Mutating a nanobody against an Actinomycetes two-component system response regulator

Target, the response regulator or possibly one domain of it: MTALHRVADGGTAIDPEVVAQLFARTRPDNNLDRLSPRGRVVLALMAEGLGNTAVAERLVVTEGAVHKHIRNIFAKLGLAPTDRTDRRVAAVLHYLDDAQRRA

Starting nanobody, numbered sequentially like the target: QVQLQESGGGLVQAGGSLRLSCAASGSKERINQAGWYRQAPGKQREFVAISVYGATDYAGSVKGRFTISRDNAKNTVYLQMNSLEPEDTAVYYCNVGAGGRDYWGQGTQVTVSA

Computed backbone of the complex, before any changes:
């Protein structure tokens, strides 16, 4: 086990509990269930690493429509624009943390 | 790398059902995203259904009638199509994302007669 499986090559191993606590401290408190089915699909595609153009192509919509879905995702997760954090990264981390908790 | 084999298309009367299959071979990685698209003659390809991990969505015109599913043991994606209507007539294409790459099937014809 080990999303950080991996530091095991002789670097510093990070306790998975510590990693989970870091994600909890940075995660918005909003529930992913507030997202529409389309919003959940967009967030899942973002978590796969797709950029906005690739998401638009996959859903056969405009990039403007993708931007709107992403803004709605940020709003529903309580992610305000700041210069201290990347909202896209925060949303993906929230998604991955929630998937881990539902396991 | 990944090869897709579509099957299950054909001719069916309105109100009938078909199940499309899209079998993927040659992949070492789990299929995390899959979709179905269709194109009628003279029209642009349109979105039908998508599954990304546990998230699914459908085009409004097929919601409630079509269901996308996956059998990970067989690396196969399905589209169950119920209550078919003549306007569902099209070539149906599956699309699979694996390993950061995007793969498309050759298409299978679905024809719904009145």
């Amino acid at each position: 086990m080990t999303a950080l499986h991996r530091v095991a090559d002789g670097g510093t191993a990070i306790d998975p509990e510590v990693v989970a606590q870091l994600f909890a401290r940075t995660r918005p408190d909003n529930n992913l269930d507030r997202l529409s089915p389309r919003g959940r699909v967009v967030l899942a595609l973002m978590a796969e690493g797709l950029g906005n153009t690739a998401v638009a192509e996959r859903l056969v919509v405009t990039e403007g429509a993708v931007h709107k879905h992403i803004r709605n995702i940020f709003a529903k997760l309580g992610l305000a624009p700041t210069d201290r954090t990347d909202r896209r990264v925060a949303a993906v981390l929230h998604y991955l943390d929630d998937a881990q908790r539902r396991a | 790398q990944v090869q897709l084999q579509e099957s299950g298309g054909g001719l069916v009367q309105a109100g009938g059902s078909l199940r499309l299959s899209c079998a993927a071979s040659g992949s070492k990685e789990r299929i995390n995203q899959a979709g179905w698209y269709r194109q009628a003659p003279g029209k642009q390809r349109e979105f039908v259904a998508i599954s990304v991990y546990g998230a699914t969505d459908y085009a409004g015109s097929v919601k409630g009638r079509f269901t996308i599913s996956r059998d990970n043991a067989k690396n196969t994606v399905y589209l169950q199509m119920n209550s078919l209507e003549p306007e569902d007539t099209a070539v149906y294409y599956c699309n699979v994302g694996a390993g950061g790459r995007d793969y498309w099937g050759q298409g299978t014809q679905v024809t719904v007669s009145a």

All structures and binding effects described here are computed, and none is measured.

1. The mutations are Asn32Arg, Tyr53Phe, Ala55Ile and Asp102Glu. Binder Asn32 and Tyr53 touch target Glu48, the tyrosine through a hydrogen bond. Binder Ala55 rests on target Arg40 and Val41, and binder Asp102 forms a salt bridge with target Arg58. All told, the mutant is predicted to bind far more weakly. No reliable pose emerges, so the cause cannot be traced.

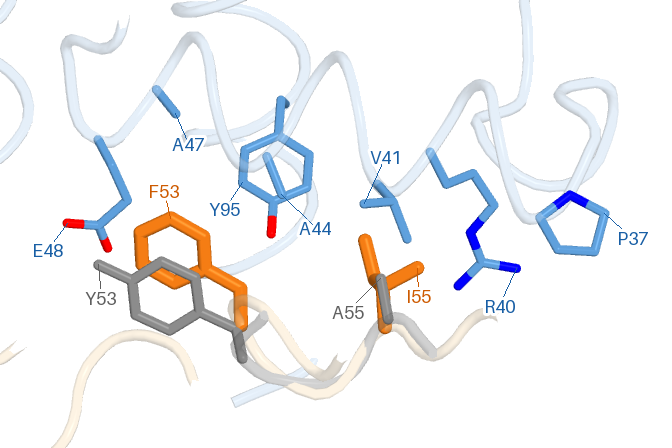
Tyr53Phe and Ala55Ile near target Arg40, Val41 and Glu48, with old side chains gray, new ones orange and target residues blue. Only one of the repeated predictions is pictured each time, with dashes for its possible hydrogen bonds; the text follows the consensus of the predictions, so the two can differ.

2. Gln33Arg in CDR1 accompanies Val52Asn in CDR2. Binder Gln33 touches target Leu45 and hydrogen-bonds to target Arg58, while binder Val52 lies against the target's Ala44 and Leu45. Where these mutations are made, predicted affinity falls sharply. The binder finds no clear placement. Plausibly, arginine repels arginine, or asparagine suits the hydrophobic patch poorly.

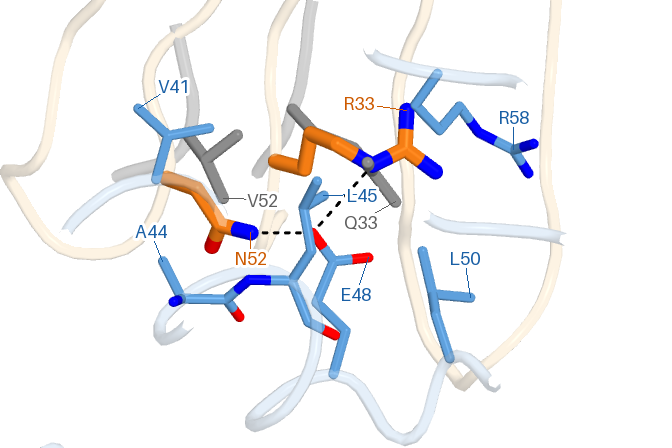
Val52Asn and Gln33Arg with target Ala44, Leu45 and Arg58.

3. Gly54Ile and Thr56Tyr both alter CDR2. Binder Gly54 has no stable contact, and Thr56 only grazes target Pro37 and Val41. The mutant shows greatly reduced binding in the prediction. Its position on the target is uncertain; the larger side chains may not fit the loop as it stands.

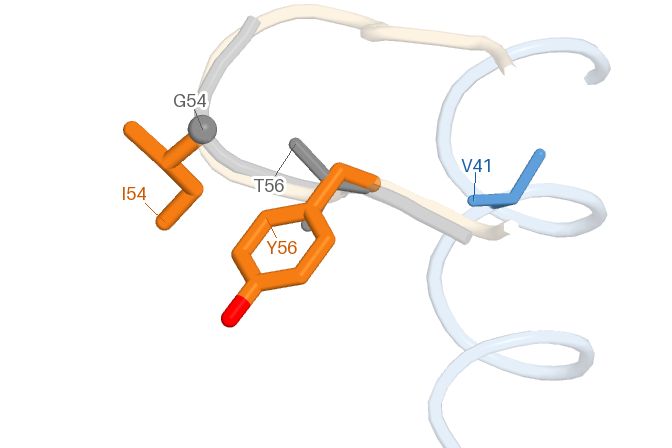
Thr56Tyr and Gly54Ile, laid onto the earlier design's pose, with target Val41.

4. Gly97Lys and Asp102Tyr lie in CDR3, where Gly97 makes no lasting contact and Asp102 pairs with target Arg58. Overall, the mutant is computed to bind about as well as the current lead, which stays. Binder Lys97 forms a salt bridge with target Glu48. Binder Tyr102 packs against target Arg58, which gains hydrogen bonds from binder Tyr37 and Asn95. These gains may simply offset the lost aspartate bridge.

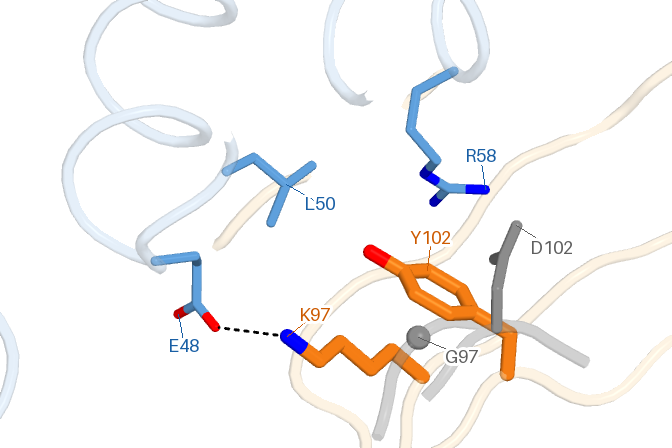
Asp102Tyr and Gly97Lys with target Glu48, Leu50 and Arg58.

5. Asp102Tyr now comes with Gly54Ile, replacing the aspartate paired with target Arg58 and a glycine without stable contacts. With this combination, modelled affinity drops steeply. No dependable pose results. Since Tyr102 is tolerated in mutant 4 and Ile54 also appears in mutant 3, suspicion falls on isoleucine in this version of CDR2.

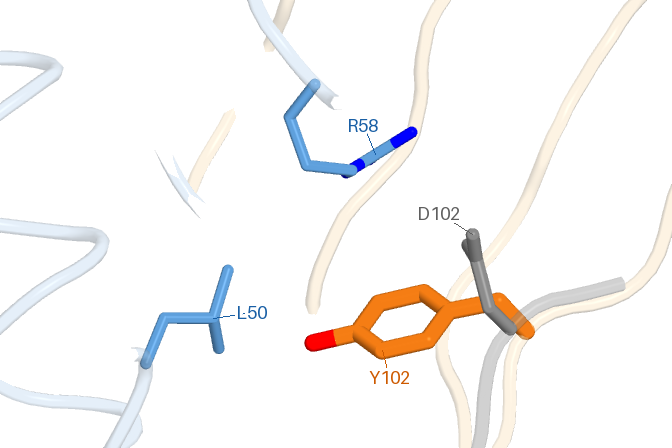
Asp102Tyr with target Leu50 and Arg58.

6. Gln33Asp and Ala34Gly are neighbors in CDR1. Binder Gln33 contacts target Leu45 and Arg58, whereas Ala34 has no regular partner. This mutant shows much poorer predicted binding. There is no trustworthy pose to explain why, although glycine could loosen the backbone supporting position 33.

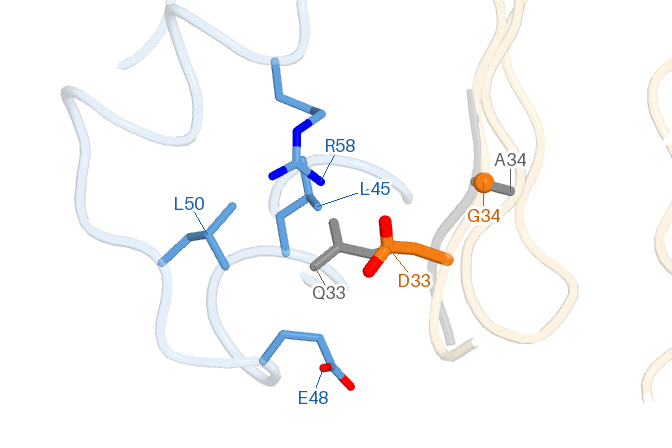
Gln33Asp and Ala34Gly, laid onto the earlier design's pose, with target Leu45, Glu48 and Arg58.

7. Asp57Gln and Asp102Asn exchange acids for amides. Binder Asp57 in CDR2 touches target Pro37 and forms a salt bridge with target Arg38; binder Asp102 pairs with target Arg58. Taken together, the mutations are expected to make binding far weaker. The pose is unresolved, but neutralizing the partners of both arginines is a likely cause.

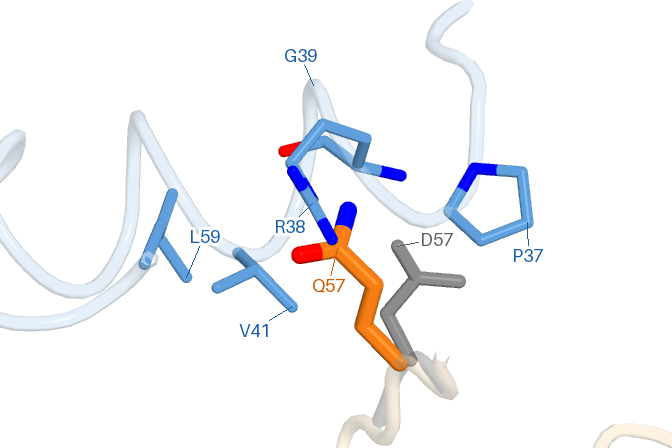
Asp57Gln, laid onto the earlier design's pose, with target Pro37, Arg38 and Val41.

8. The mutations are Asn32His and Ile50Leu. Binder Asn32 touches target Glu48, and binder Ile50 sits against the target's Val41, Arg58 and Leu59. Once they are made, computed affinity plunges. No convincing complex forms. Leucine branches differently from isoleucine and may fit less well, though the histidine could equally be responsible.

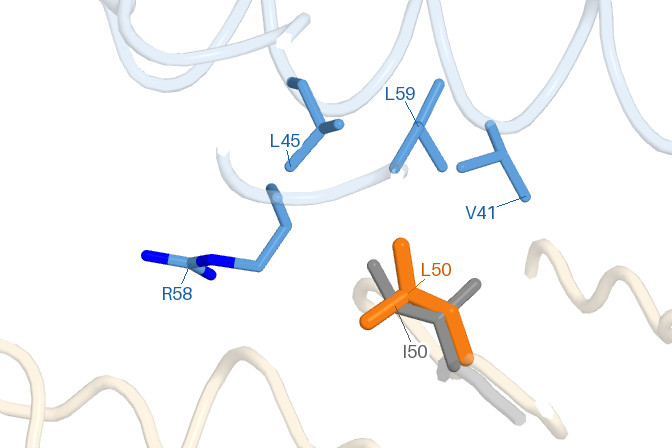
Ile50Leu with target Val41, Leu45, Arg58 and Leu59.

9. Asp57Thr is paired with Asn95Gln in CDR3. Binder Asp57 bridges to target Arg38, while binder Asn95 only brushes target Arg58. The mutant shows reduced binding in the model. Binder Thr57 touches target Arg38 and Val41, and binder Gln95 leans on target Arg58. This packing apparently cannot replace the salt bridge.

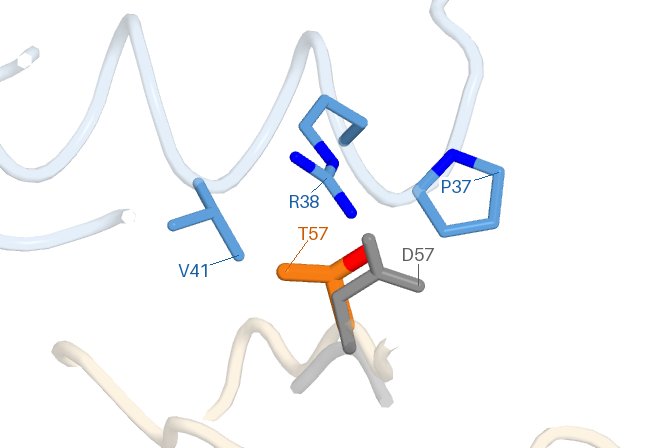
Asp57Thr with target Pro37, Arg38 and Val41.

10. Gln33Asp and Asp102Tyr change the binder residues that meet target Arg58 through a hydrogen bond and a salt bridge, respectively. All told, the mutant is predicted to bind more strongly, and it becomes the current lead. Binder Asp33 takes over the salt bridge, Tyr102 packs against the arginine, and binder Tyr37 and Asn95 add hydrogen bonds to it. Surrounding Arg58 this way seems to outweigh the costs at target Glu48, which loses its hydrogen bond to binder Tyr53 and has the like-charged Asp33 nearby.

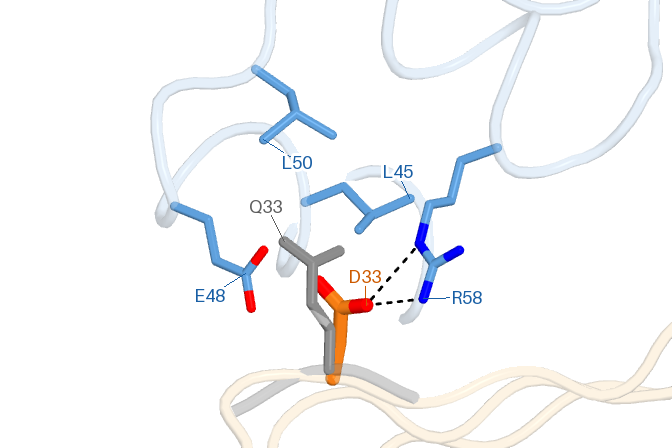
Gln33Asp with target Leu45, Glu48 and Arg58.

11. Asn32Asp and Asp33Asn shift a negative charge along CDR1. Binder Asn32 grazes target Glu48, and binder Asp33 lies near that acid while pairing with target Arg58. Where this swap is made, predicted affinity slips. Binder Asn33 hydrogen-bonds to both target residues, while Asp32 hardly reaches Glu48. The charge is probably more useful where it can meet the arginine.

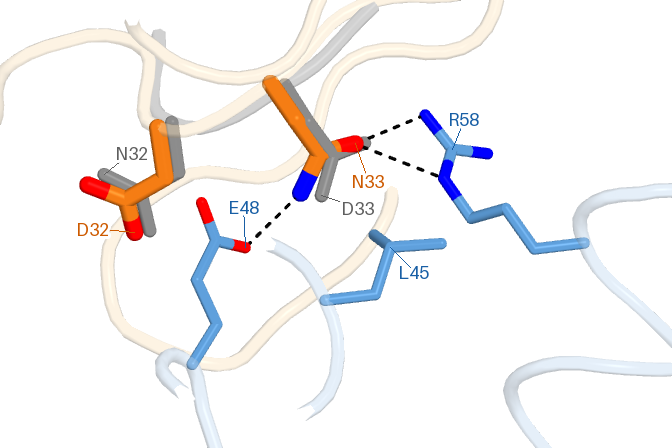
Asp33Asn and Asn32Asp with target Leu45, Glu48 and Arg58.

12. Asp57Asn and Asn95Glu replace the binder's salt-bridge partner for target Arg38 and a hydrogen-bond partner for target Arg58. The mutant shows severely reduced computed binding. It has no well-defined pose. Losing the charge at 57 may again matter, but the longer, charged residue at 95 could contribute.

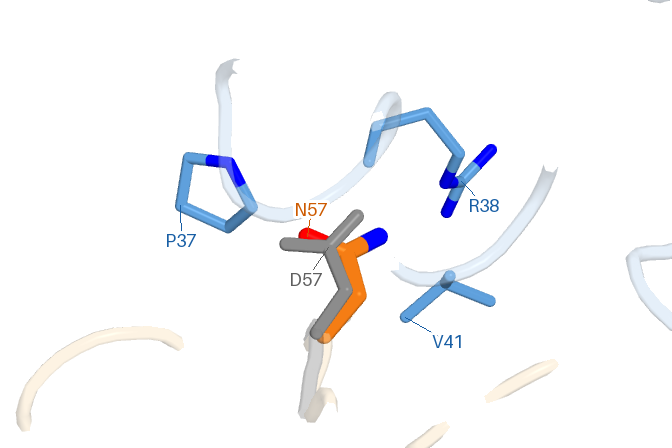
Asp57Asn, laid onto the earlier design's pose, with target Pro37, Arg38 and Val41.

13. This mutant carries Asp33Glu, Tyr53Val, Val96Ile and Tyr102Thr. Binder Asp33 and Tyr102 engage target Arg58, binder Val96 skims it, and binder Tyr53 rests on target Glu48. Altogether, it is modelled to bind far more weakly. Binder Glu33 keeps the salt bridge, and Val53 reaches target Arg40, Ala99 and Arg102, but binder Ile96 and Thr102 make little or no contact. Binder Tyr37, Val52 and Ala55 lose packing on target Val60, Leu45 and Val41, respectively, suggesting a poorer hydrophobic fit.

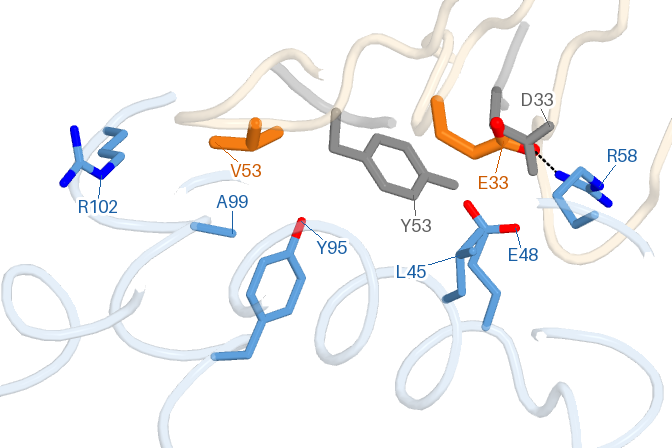
Asp33Glu and Tyr53Val with target Glu48, Arg58, Ala99 and Arg102.

14. The mutations are Ala34Gly, Tyr53Gly, Gly54Ile and Gly97Lys. Binder Ala34 and Gly97 graze target Arg58, Tyr53 touches target Glu48, and Gly54 lacks a stable contact. With these in place, predicted affinity climbs, and the mutant becomes the current lead. Binder Lys97 bridges to target Glu48, Ile54 packs against target Arg102, Gly53 brushes target Tyr95, and Gly34 still grazes target Arg58. Glycine at 53 may give Ile54 room or flexibility missing in mutants 3 and 5. No mutation is isolated here, but Gly34 and Asp33, the pair from mutant 6, are evidently tolerated in this setting.

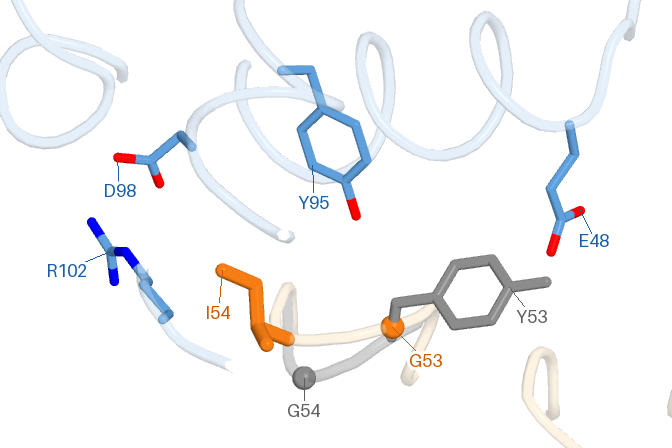
Gly54Ile and Tyr53Gly with target Glu48, Tyr95 and Arg102.

15. Ala55Gln and Asp57Arg alter CDR2, where Ala55 lies on target Arg40 and Val41 and Asp57 pairs with target Arg38. The mutant shows drastically reduced predicted binding. Its placement is unreliable. Arginine facing arginine should repel, and glutamine may crowd the space that alanine fills.

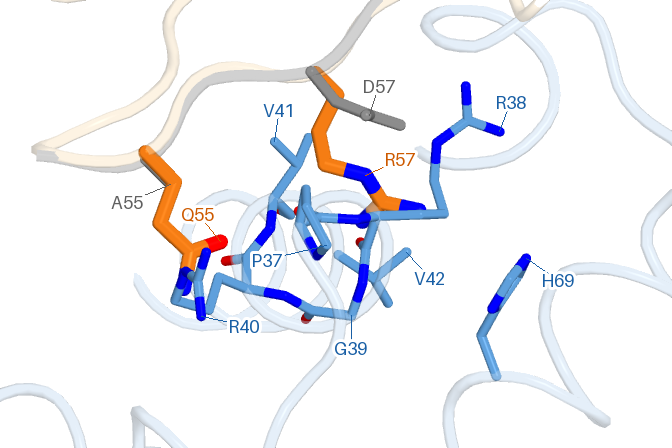
Asp57Arg and Ala55Gln, laid onto the earlier design's pose, with target Arg38, Arg40 and Val41.

16. Gly34Ala, Ile54Tyr, Asn95Gln and Tyr102Thr come together. Binder Gly34 grazes target Arg58, Asn95 hydrogen-bonds to it, and Ile54 touches target Arg102. Binder Tyr102 packs on target Leu50 and Arg58 and hydrogen-bonds to target Glu48. On balance, the mutant is expected to bind more weakly. Binder Ala34 changes little, Tyr54 adds contact with target Ala99, and Gln95 keeps only side-chain hydrogen bonding and packing with target Arg58. Binder Thr102 makes no stable contact, so the missing ring is a likely contributor.

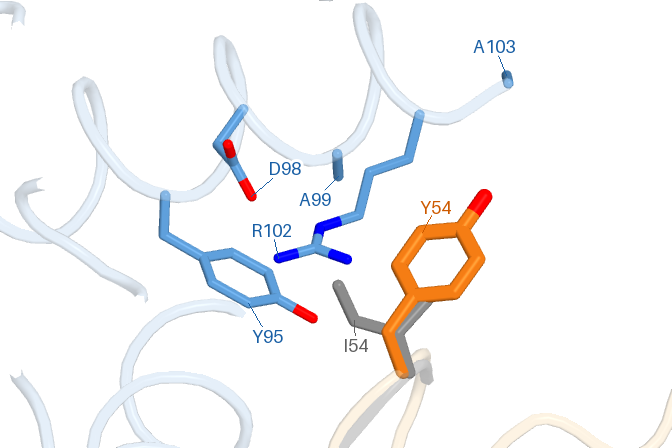
Ile54Tyr with target Tyr95, Ala99 and Arg102.

17. Asp57Tyr and Asn95Asp replace the binder's acid at target Arg38 and its amide at target Arg58. Where both are made, computed affinity falls a long way. Binder Tyr57 packs on target Pro37, Arg38 and Val41 and hydrogen-bonds to Arg38, while binder Asp95 bridges to target Arg58. The inference is that more charge at Arg58, already paired with binder Asp33, cannot make up for leaving Arg38 without an acid.

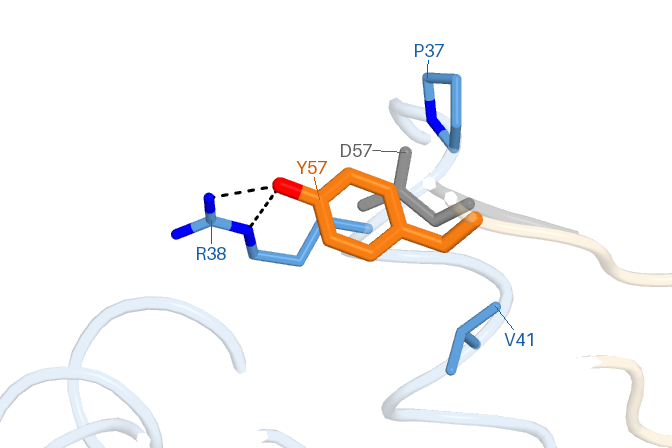
Asp57Tyr with target Pro37, Arg38 and Val41.

18. Glu29Ser and Asn32Thr lie in CDR1. Binder Glu29 has no lasting contact, and Asn32 only brushes target Glu48. The mutant shows improved predicted binding and becomes the current lead. Binder Thr32 hydrogen-bonds to target Glu48, binder Asp33 no longer crowds that acid, and the backbone of binder Ile54 hydrogen-bonds to target Tyr95. Binder Tyr102 loses its bond to Glu48, and Ser29 makes no stable contact. Better-matched neighbors for Glu48 may explain the gain, though the mutations are not tested separately.

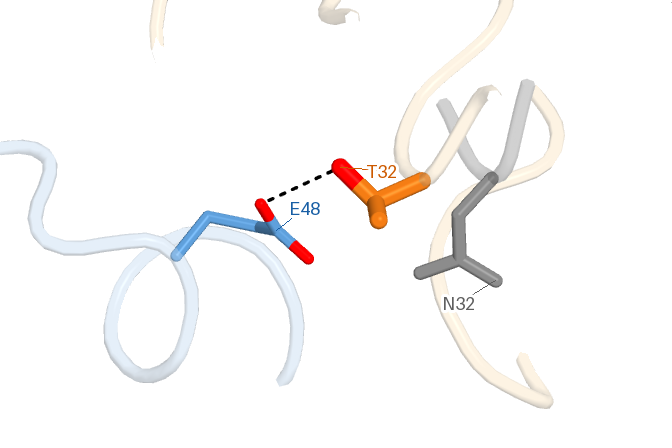
Asn32Thr with target Glu48.

19. Thr32Ser removes a methyl group and Tyr102Phe a hydroxyl. Binder Thr32 hydrogen-bonds to target Glu48, and binder Tyr102 lies against target Leu50 and Arg58. All told, the mutant is predicted to bind more weakly. Phe102 keeps the packing, but Ser32 scarcely touches Glu48, and binder Asp33 is again close to that acid. Binder Tyr37 also loses a hydrogen bond to target Arg58, and Ile54 its contact with target Ala99. Threonine's branch may help orient its hydroxyl, although an effect of Phe102 cannot be excluded.

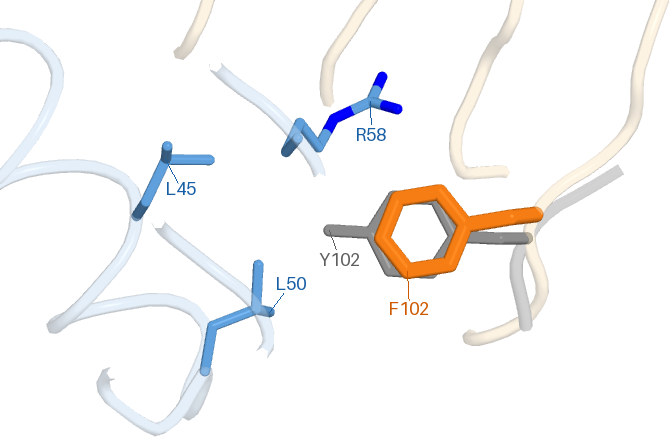
Tyr102Phe with target Leu45, Leu50 and Arg58.

The best design is mutant 18, which has a confidently modelled interface and is predicted to bind far better than the start. It carries Glu29Ser, Asn32Thr, Gln33Asp, Ala34Gly, Tyr53Gly, Gly54Ile, Gly97Lys and Asp102Tyr.

Its sequence: QVQLQESGGGLVQAGGSLRLSCAASGSKSRITDGGWYRQAPGKQREFVAISVGIATDYAGSVKGRFTISRDNAKNTVYLQMNSLEPEDTAVYYCNVKAGGRYYWGQGTQVTVSA

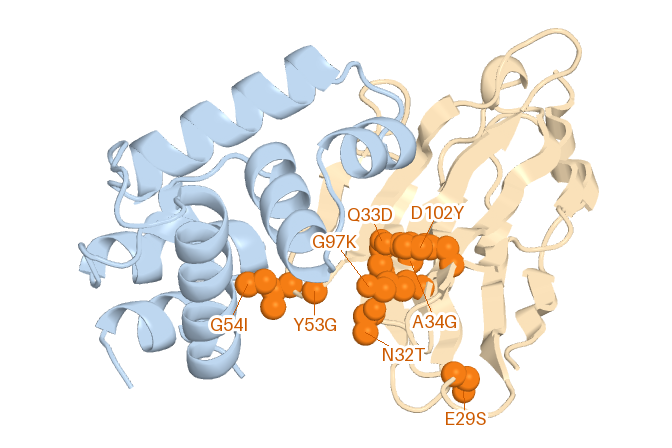
The final complex, with the target pale blue, the binder pale orange and side chains that differ from the start shown as orange spheres.

The predictions favor a binder that surrounds target Arg58 with an acid at 33, hydrogen-bonding Tyr37 and Asn95, and an aromatic ring at 102 that also covers target Leu50. They favor aspartate at 57 for target Arg38, and threonine at 32 with lysine at 97 for target Glu48. Hydrophobic side chains complete the fit: binder Phe47 on target Leu59 and Val60, binder Ile50 and Val52 on the helical patch around target Val41 and Leu45, and a small Ala55 on target Arg40 and Val41. Binder Ile54 reaches target Tyr95 and Ala99, but fares well only in designs with glycine at 53.

The same predictions argue against removing the charge at 33 or 57, placing arginine opposite the target's arginines, enlarging 55, replacing Asn95, or trading the ring at 102 for threonine. Every mutant combines mutations, so these preferences are inferences and may depend on the neighboring residues.